Nanobody variants against a YbaK/aminoacyl-tRNA synthetase-associated domain-containing protein

The target is a YbaK/aminoacyl-tRNA synthetase-associated domain-containing protein from a Candidatus Woesearchaeota archaeon.

Target sequence: MTVHDDIIAVLDREGVDYTLLEHDHVHTSNDAAKVRGTKLEEAAKALVLEAKNDGERFVFMCVVNGHRRVDLKKVKLLIGTKNASLAHPDTVFERTGCKVGTVPPFPALLGLKGYADEAILEQEHVVFSAASHYKSVRMRSEDWLRVSGCTLAAIGKN

Starting nanobody, numbered sequentially rather than by an antibody scheme: QVQLVESGGGLVQAGGSLRLSCAASGSGFRVDNMGWYRQAPGKQRDFLAVILRGGSTNYADSVKGRFTISRDNAKNTAYLQMNSLKVEDTAVYYCAAVVSMPVLLIYWGQGTQVTVSS

The two are predicted to dock like this:
């Protein structure tokens, strides 16, 4: 079973409406909207971060809209750490089984704590990678939030 | 609505001490992490210290050893003990808190001026 298959199984089990989009290779977040034929604002960017507190490392996910960025100052306060950064690509692969750029915003499925920017619900729909450079899912943002395992939090900025 | 009320700022001579307090008030919320920041004129707001609900703390390197953050969970209050103050510690000091309602939100105080004279 691939991570892609696991995502589809979650969506089917939960009975949510979704559209599977098949497309040319997506290289970057900015390319994704053009390649998918969707709005940049509807993108749900799944960013894997890591933080260190007195010798403890932890890895977690932040999800923000395509037109927004993660605010590391807010994330540090939310997590309670002095340091936070994007996880190294090797760490991303080891923790998620996905290459950078293909990580789906399903932290619970991937065994990570996850936070979704509060602004994500300003969009009626979200579009995201389905653990593939060639496949994406579009679904209602409220349904996505419910099944993804994210906690809403003030983590974003323009 | 949640309000953060800061107190304890003022004028102090270099080498002196101040203790800042930040009380979170309101209803229907739980206070998680609390932190202190400062902003000198023309500069960005800088992280100083954060304390988790369980008492774990983290400090910016620039204040480690001189500043101590603590909290009283029963009062939803955080404190910043500032010792060995230097002129470069002059800034507006801001309290911040993570609050669950059920969305995790960050609230900021209005700030309190700390001025360290030589």
């Amino acid at each position: 079973m691939t991570v892609h298959d696991d995502i589809i199984a979650v969506l089917d089990r939960e009975g949510v409406d979704y559209t599977l989009l098949e497309h040319d290779h997506v290289h970057t977040s900015n390319d994704a909207a053009k390649v998918r034929g969707t709005k940049l604002e509807e993108a749900a960017k799944a960013l894997v971060l890591e933080a260190k507190n007195d010798g403890e490392r932890f890895v977690f996910m932040c999800v923000v809209n395509g037109h927004r960025r993660v605010d590391l100052k807010k994330v540090k306060l939310l997590i309670g750490t002095k340091n936070a950064s994007l996880a190294h690509p090797d760490t991303v692969f080891e923790r998620t089984g996905c290459k950078v750029g293909t990580v789906p915003p399903f932290p619970a499925l991937l065994g990570l704590k996850g936070y979704a920017d509060e602004a994500i619900l300003e969009q009626e729909h979200v579009v995201f990678s389905a653990a593939s450079h060639y496949k994406s899912v579009r679904m209602r943002s409220e349904d996505w939030l419910r099944v993804s395992g994210c906690t809403l939090a003030a983590i974003g900025k323009n | 609505q949640v309000q953060l009320v800061e107190s304890g700022g003022g004028l102090v001579q270099a080498g002196g001490s101040l203790r800042l307090s930040c009380a979170a008030s309101g209803s229907g919320f739980r206070v998680d992490n609390m932190g202190w920041y400062r902003q000198a004129p023309g500069k960005q707001r800088d992280f100083l210290a954060v304390i988790l609900r369980g008492g774990s703390t983290n400090y910016a390197d620039s204040v480690k050893g001189r500043f101590t953050i603590s909290r009283d969970n029963a009062k939803n209050t955080a404190y910043l003990q500032m010792n060995s103050l230097k002129v470069e510690d002059t800034a507006v000091y801001y309290c911040a808190a993570v609050v669950s309602m059920p969305v995790l939100l960050i609230y900021w105080g209005q700030g309190t001026q700390v001025t360290v004279s030589s």

All structures and effects on binding described here are predicted by computation, and none has been measured.

The first variant combines N33W in CDR1 with I106E in CDR3. In the starting design, Asn33 hydrogen-bonds to the backbone of target Leu77 and Leu78, while Ile106 rests against target Lys74 and Leu77. The pair is predicted to impair binding severely, and no reliable complex is obtained. Tryptophan is probably too bulky to reproduce the hydrogen bonds of asparagine, and glutamate would bring a charge next to a leucine. Either could be responsible, and the starting design remains the current lead.

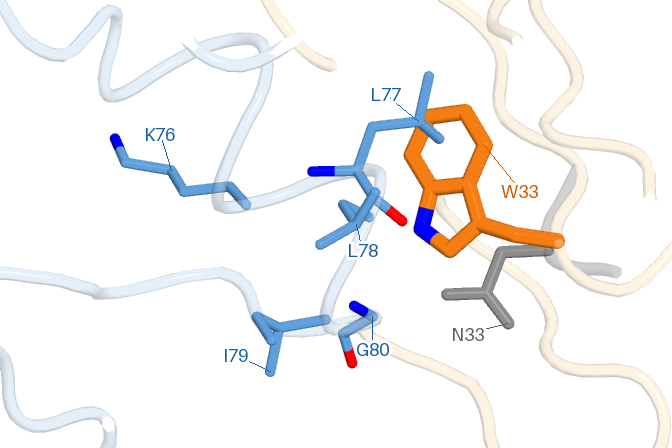
N33W overlaid on the earlier pose near target Leu77, Leu78 and Gly80, with the old side chain in gray, the new one in orange and target residues in blue. Here and below, any dashes link polar atoms that lie close in one sampled model; the text goes by what most predictions agree on, which may be fewer bonds.

V50W and L52S alter two CDR2 residues that both lie against target Gly80. Together they are expected to reduce affinity greatly, leaving the position of the nanobody uncertain. Because glycine has no side chain, the binder approaches the target's main chain closely here. A tryptophan may not fit in that space, and a serine may be too short to cover it.

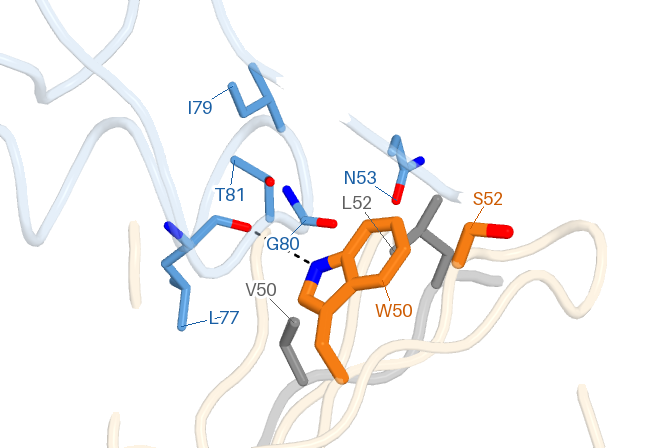
V50W and L52S with target Asn53, Leu77, Gly80 and Thr81.

The next variant pairs G35N with L52T. Gly35, in CDR1, only grazes target Leu77, and Leu52 contacts target Gly80. This combination is computed to be highly unfavorable and yields no dependable binding geometry. A side chain at position 35 could crowd Leu77 or the nanobody's own residues, while the short, branched threonine may lack the reach of leucine. The two effects cannot be separated.

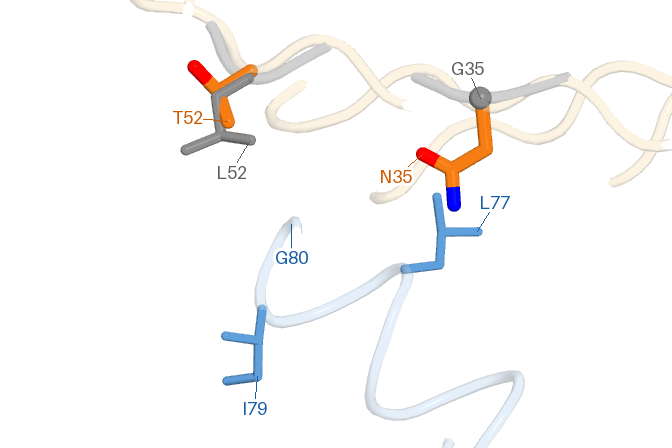
G35N and L52T overlaid on the earlier pose, with target Leu77, Ile79 and Gly80.

N33V and V50D replace the asparagine that hydrogen-bonds to the target backbone and the valine beside target Gly80. Binding is predicted to be strongly impaired, and the variant cannot be placed on the target with confidence. Both changes are plausibly costly, since the valine side chain cannot form hydrogen bonds and an aspartate at position 50 would be partly buried with no evident countercharge.

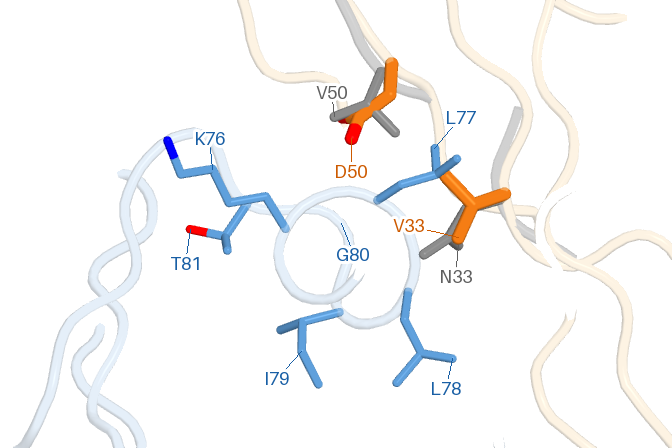
N33V and V50D overlaid on the earlier pose, with target Leu77, Leu78, Gly80 and Thr81.

L52K changes only the CDR2 leucine that lies against target Gly80. The replacement is expected to enhance affinity, and this variant becomes the current lead. Lys52 keeps the Gly80 contact, and nearby binder Asn58 now also touches target Lys82. The long aliphatic portion of lysine can probably stand in for leucine while its charged tip stays in solvent. No new salt bridge appears, so the contacts account for the gain only in part.

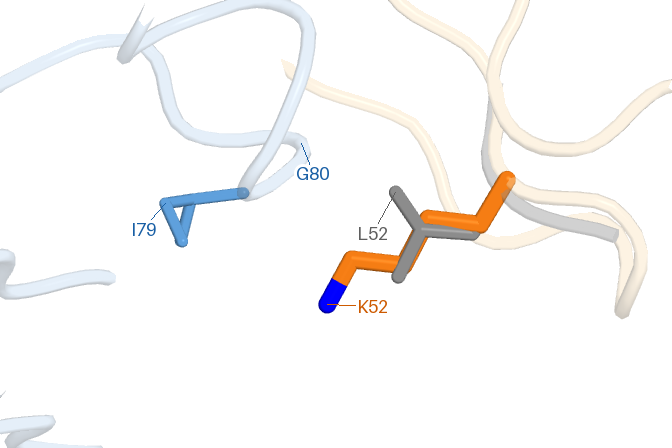
L52K beside target Ile79 and Gly80.

With Lys52 in place, S100N and L104Y are introduced into CDR3. Ser100 has no persistent contact with the target. Leu104 sits among target Leu78, Tyr115, Thr151 and Ala153, and its backbone hydrogen-bonds to that of target Leu152 and Ala154. The variant is predicted to impair binding and is set aside. Asn100 stays clear of the target, while Tyr104 retains the backbone pairing and most of the packing but loses Tyr115. That loss or a change in the loop's conformational preferences could contribute, but neither replacement is tested alone.

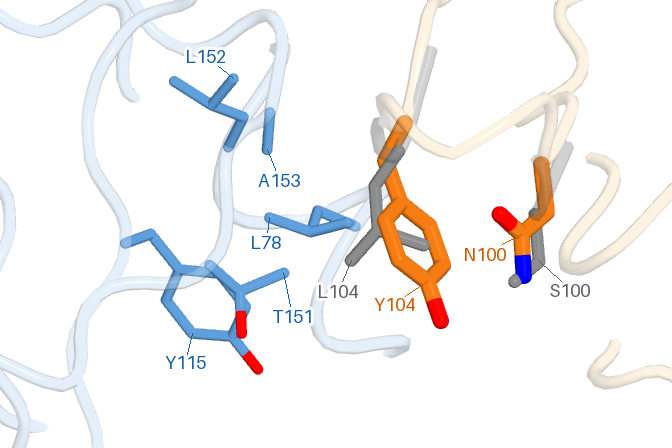
S100N and L104Y, with target Leu78, Tyr115 and Thr151 to Ala153.

G35I and L104F enlarge the glycine at the edge of target Leu77 and the leucine that contacts target Leu78, Tyr115, Thr151 and Ala153. A large reduction in affinity is expected, and no credible pose emerges. Since the similarly sized tyrosine can be accommodated at position 104, suspicion falls more on Ile35. Both variants with a side chain at position 35 lose their pose, which suggests little room there, although each carries a second change.

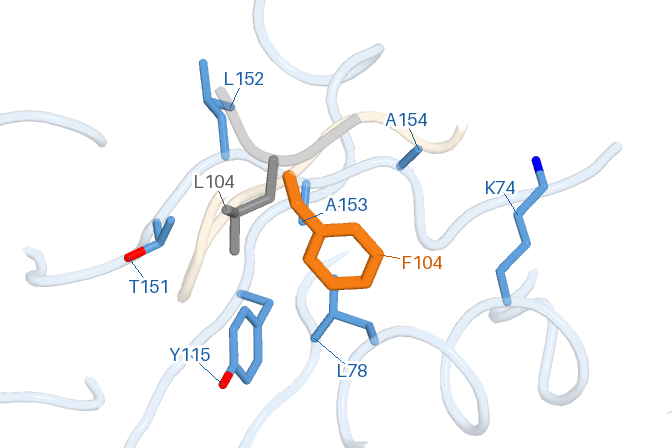
L104F overlaid on the earlier pose, with target Leu78, Tyr115 and Thr151 to Ala154.

M101R replaces a CDR3 methionine that makes no lasting contact with the target. It is computed to be unfavorable and is not retained. Arg101 does not engage the target either, so the contacts offer no explanation. An indirect effect on the loop, or repulsion from the lysine-rich target surface, is possible.

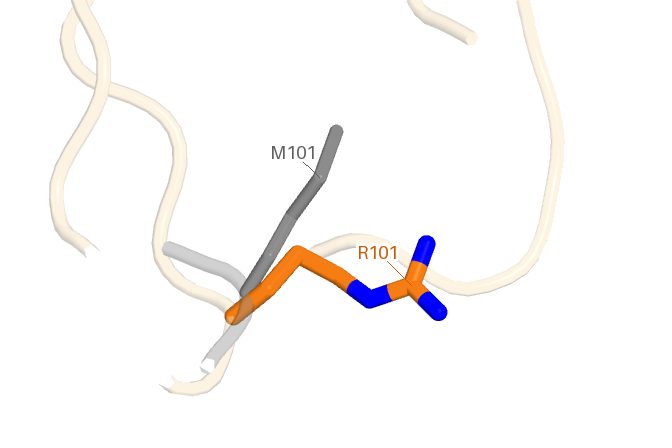
M101R, with no target residue close enough to be drawn.

L104P places a proline where leucine both packs against the target and pairs with the backbone of target Leu152 and Ala154. This single replacement is predicted to impair binding drastically, and the complex is no longer well defined. Proline lacks the amide hydrogen needed to donate a backbone hydrogen bond, and its ring restricts the main chain. It therefore probably disrupts the pairing of CDR3 with the edge of the target's strand, besides covering less of target Leu78.

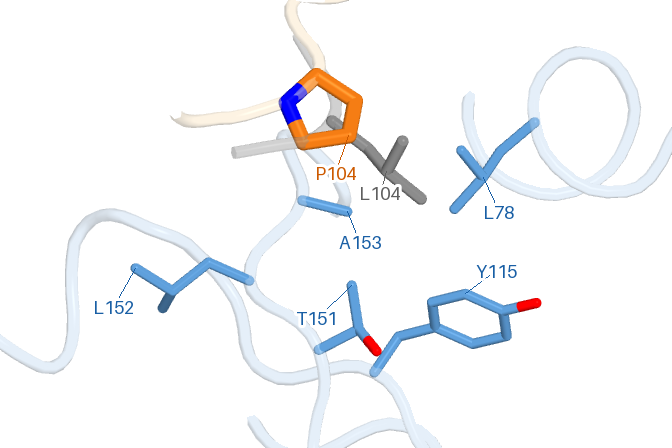
L104P with target Leu78, Tyr115 and Thr151 to Ala153.

Y59R and P102G follow. Tyr59, in CDR2, makes only marginal contact with target Lys82, and Pro102, in CDR3, has no stable partner on the target. The pair is predicted to improve binding, and both join Lys52 in the current lead. Arg59 remains marginal to Lys82 and Gly102 stays off the target, so direct contacts do not explain the gain. Glycine might let the neighboring binder residues Val103 and Leu104 settle more easily against the strand, but the benefit cannot be assigned to either replacement.

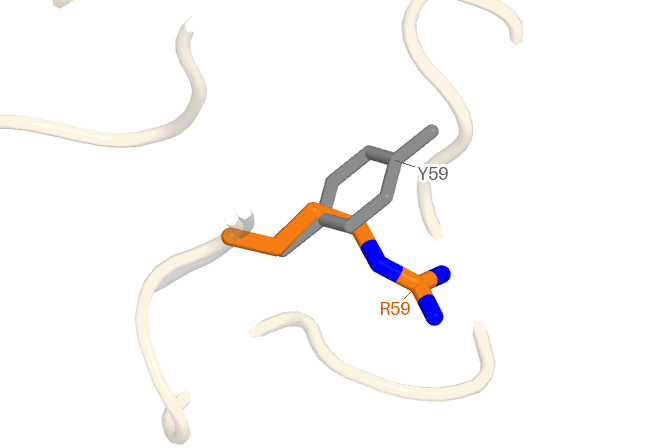
Y59R, with no target residue near enough to be shown.

On this background, N33D exchanges the amide that hydrogen-bonds to the backbone of target Leu77 and Leu78 for a carboxylate. It is expected to reduce affinity sharply, and no trustworthy pose is found. The two side chains are nearly the same size, which points to chemistry as the cause. Leu77 and Leu78 lie at the end of a helix, where backbone carbonyls are typically exposed. Asparagine can donate hydrogen bonds to these, whereas aspartate cannot and would be repelled. This reading also fits the variants containing Trp33 and Val33.

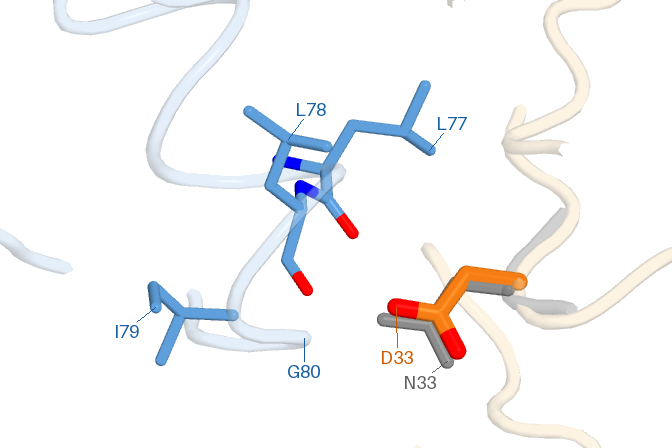
N33D overlaid on the earlier pose, with target Leu77 to Gly80.

G54D is next combined with L104Y. Gly54, in CDR2, has no regular contact with the target, while Leu104 still occupies its site beside target Leu78, Tyr115, Thr151 and Ala153. Predicted binding is essentially unchanged, and the current lead is kept. Asp54 finds no partner. Tyr104 again preserves the backbone pairing and gives up Tyr115, and binder Ile106 loses a contact with target Ala154. The site appears to tolerate the aromatic ring, although opposing effects of the two replacements cannot be excluded.

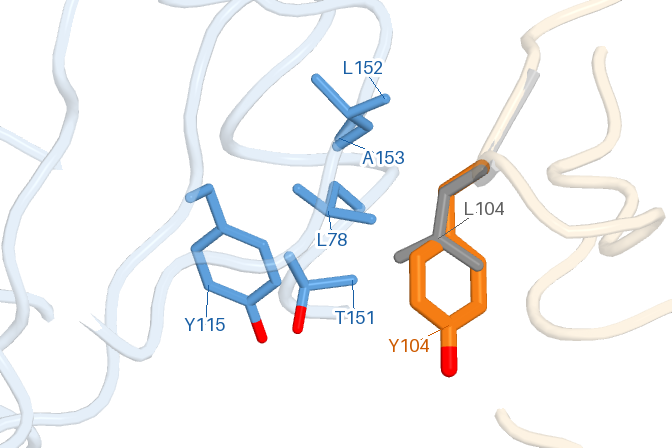
L104Y, from the variant with G54D, beside target Leu78, Tyr115 and Thr151 to Ala153.

Another variant couples L104Y, at the same leucine by the target's strand, with D32E, at a CDR1 aspartate that has no sustained target contact. This combination is computed to be favorable and becomes the current lead. Glu32 remains off the target, and the Tyr115 and Ile106–Ala154 contacts are lost as before. Elsewhere, however, binder Tyr37 gains packing against target Lys73, binder Val50 against target Thr81, and binder Ala96 against target Leu77. The nanobody may therefore sit more closely on the helix and the loop that follows it. Because L104Y occurs in variants with worse, similar and better predictions, the gain cannot be credited to tyrosine alone.

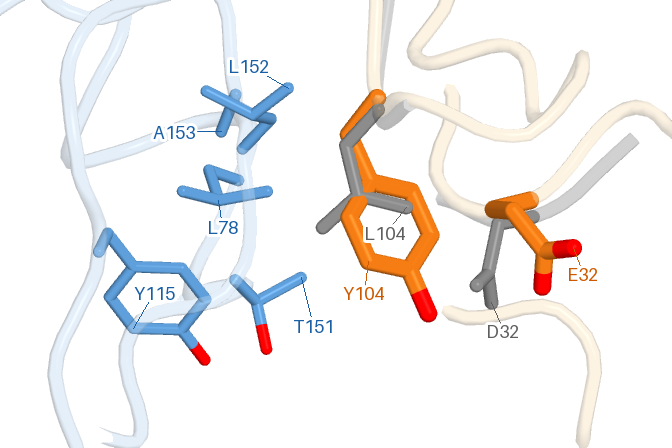
D32E and L104Y, with target Leu78, Tyr115 and Thr151 to Ala153.

A96V and V98M enlarge two CDR3 residues that face the target helix, where Ala96 touches Leu77 and Val98 touches both Leu77 and Leu78. The predicted result is a severe impairment of binding, with no convincing placement of the nanobody. Both replacements preserve hydrophobic character, so the likely problem is shape. The space around these leucines may already be filled, and extra bulk at either position could push the surfaces apart.

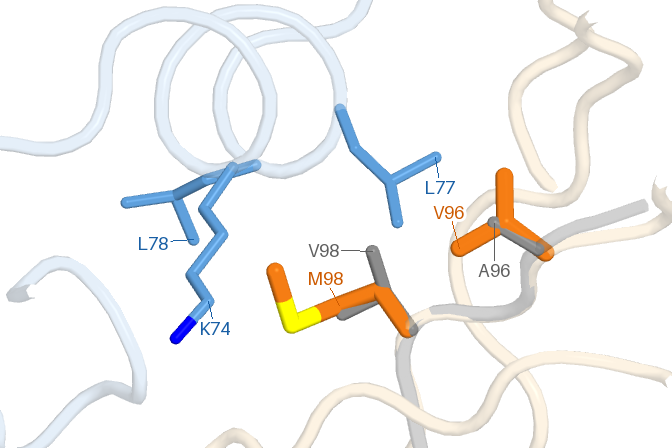
A96V and V98M with target Lys74, Leu77 and Leu78.

N58P and Y104D act on opposite sides of the interface. Asn58, in CDR2, hydrogen-bonds to the backbone of target Gly80 and lies against target Asn53 and Thr81. Tyr104 contacts target Leu78, Thr151 and Ala153 and pairs with the backbone of Leu152 and Ala154. The variant is expected to reduce affinity substantially and is not adopted. Pro58 touches Thr81 and Lys82 but loses Asn53 and the hydrogen bond, while Asp104 keeps only the Leu78 contact and the pairing with Leu152. Binder Ile106 regains target Ala154, but binder Tyr37, Ala96 and Trp108 all part from target Leu77. Weakening both flanks probably loosens the hydrophobic center, though the share of each replacement is unknown.

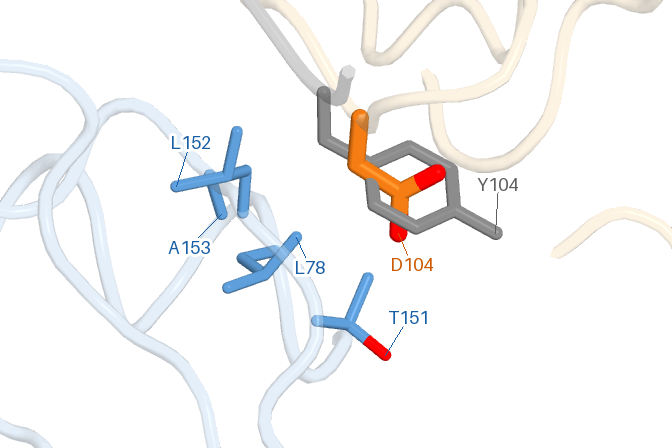
Y104D with target Leu78 and Thr151 to Ala153.

The best design overall carries D32E, L52K, Y59R, P102G and L104Y. It is predicted to bind far better than the starting nanobody, and its interface is modelled with confidence.

Final sequence: QVQLVESGGGLVQAGGSLRLSCAASGSGFRVENMGWYRQAPGKQRDFLAVIKRGGSTNRADSVKGRFTISRDNAKNTAYLQMNSLKVEDTAVYYCAAVVSMGVYLIYWGQGTQVTVSS

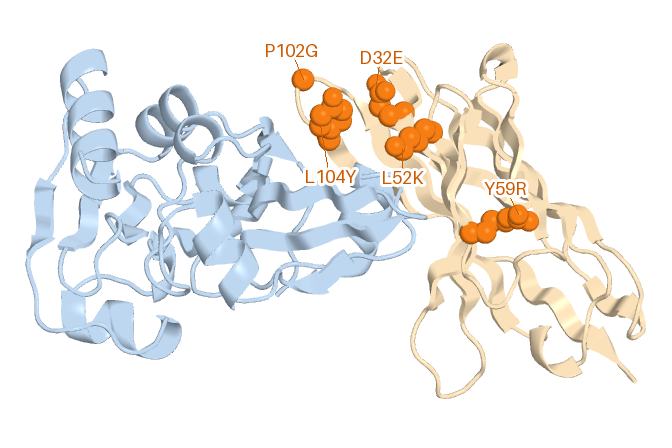
The final complex, with the target in pale blue, the nanobody in pale orange and the side chains that differ from the start as orange spheres.

Taken together, the predictions favor a binder that closely covers target Leu77 and Leu78. Small hydrophobic residues at binder positions 96 and 98 serve this patch, surrounded by Tyr37, Val50, Ile106 and Trp108, with glycine retained at position 35. Position 33 favors a compact, neutral hydrogen-bond donor, here asparagine, facing the backbone of the same leucines. At the target loop from Gly80 to Lys82, the preferred arrangement is valine at binder position 50, a long side chain such as lysine at 52 and a hydrogen-bonding asparagine at 58, with framework Phe47 packing against Lys82 and Asp61 forming a salt bridge to it. Along target Thr151 to Ala154, the predictions favor Val103 against Leu152 and a sizable uncharged residue at position 104, leucine or tyrosine, whose backbone is free to pair with the target.

The clearest replacements to avoid are aspartate at position 33 and proline at 104, followed by arginine at 101, each of which is computed to be unfavorable on its own. Evidence from paired replacements also argues, less directly, against added bulk at positions 35, 50, 96 and 98, short polar residues at 52, proline at 58, and acidic residues at 50, 104 and 106.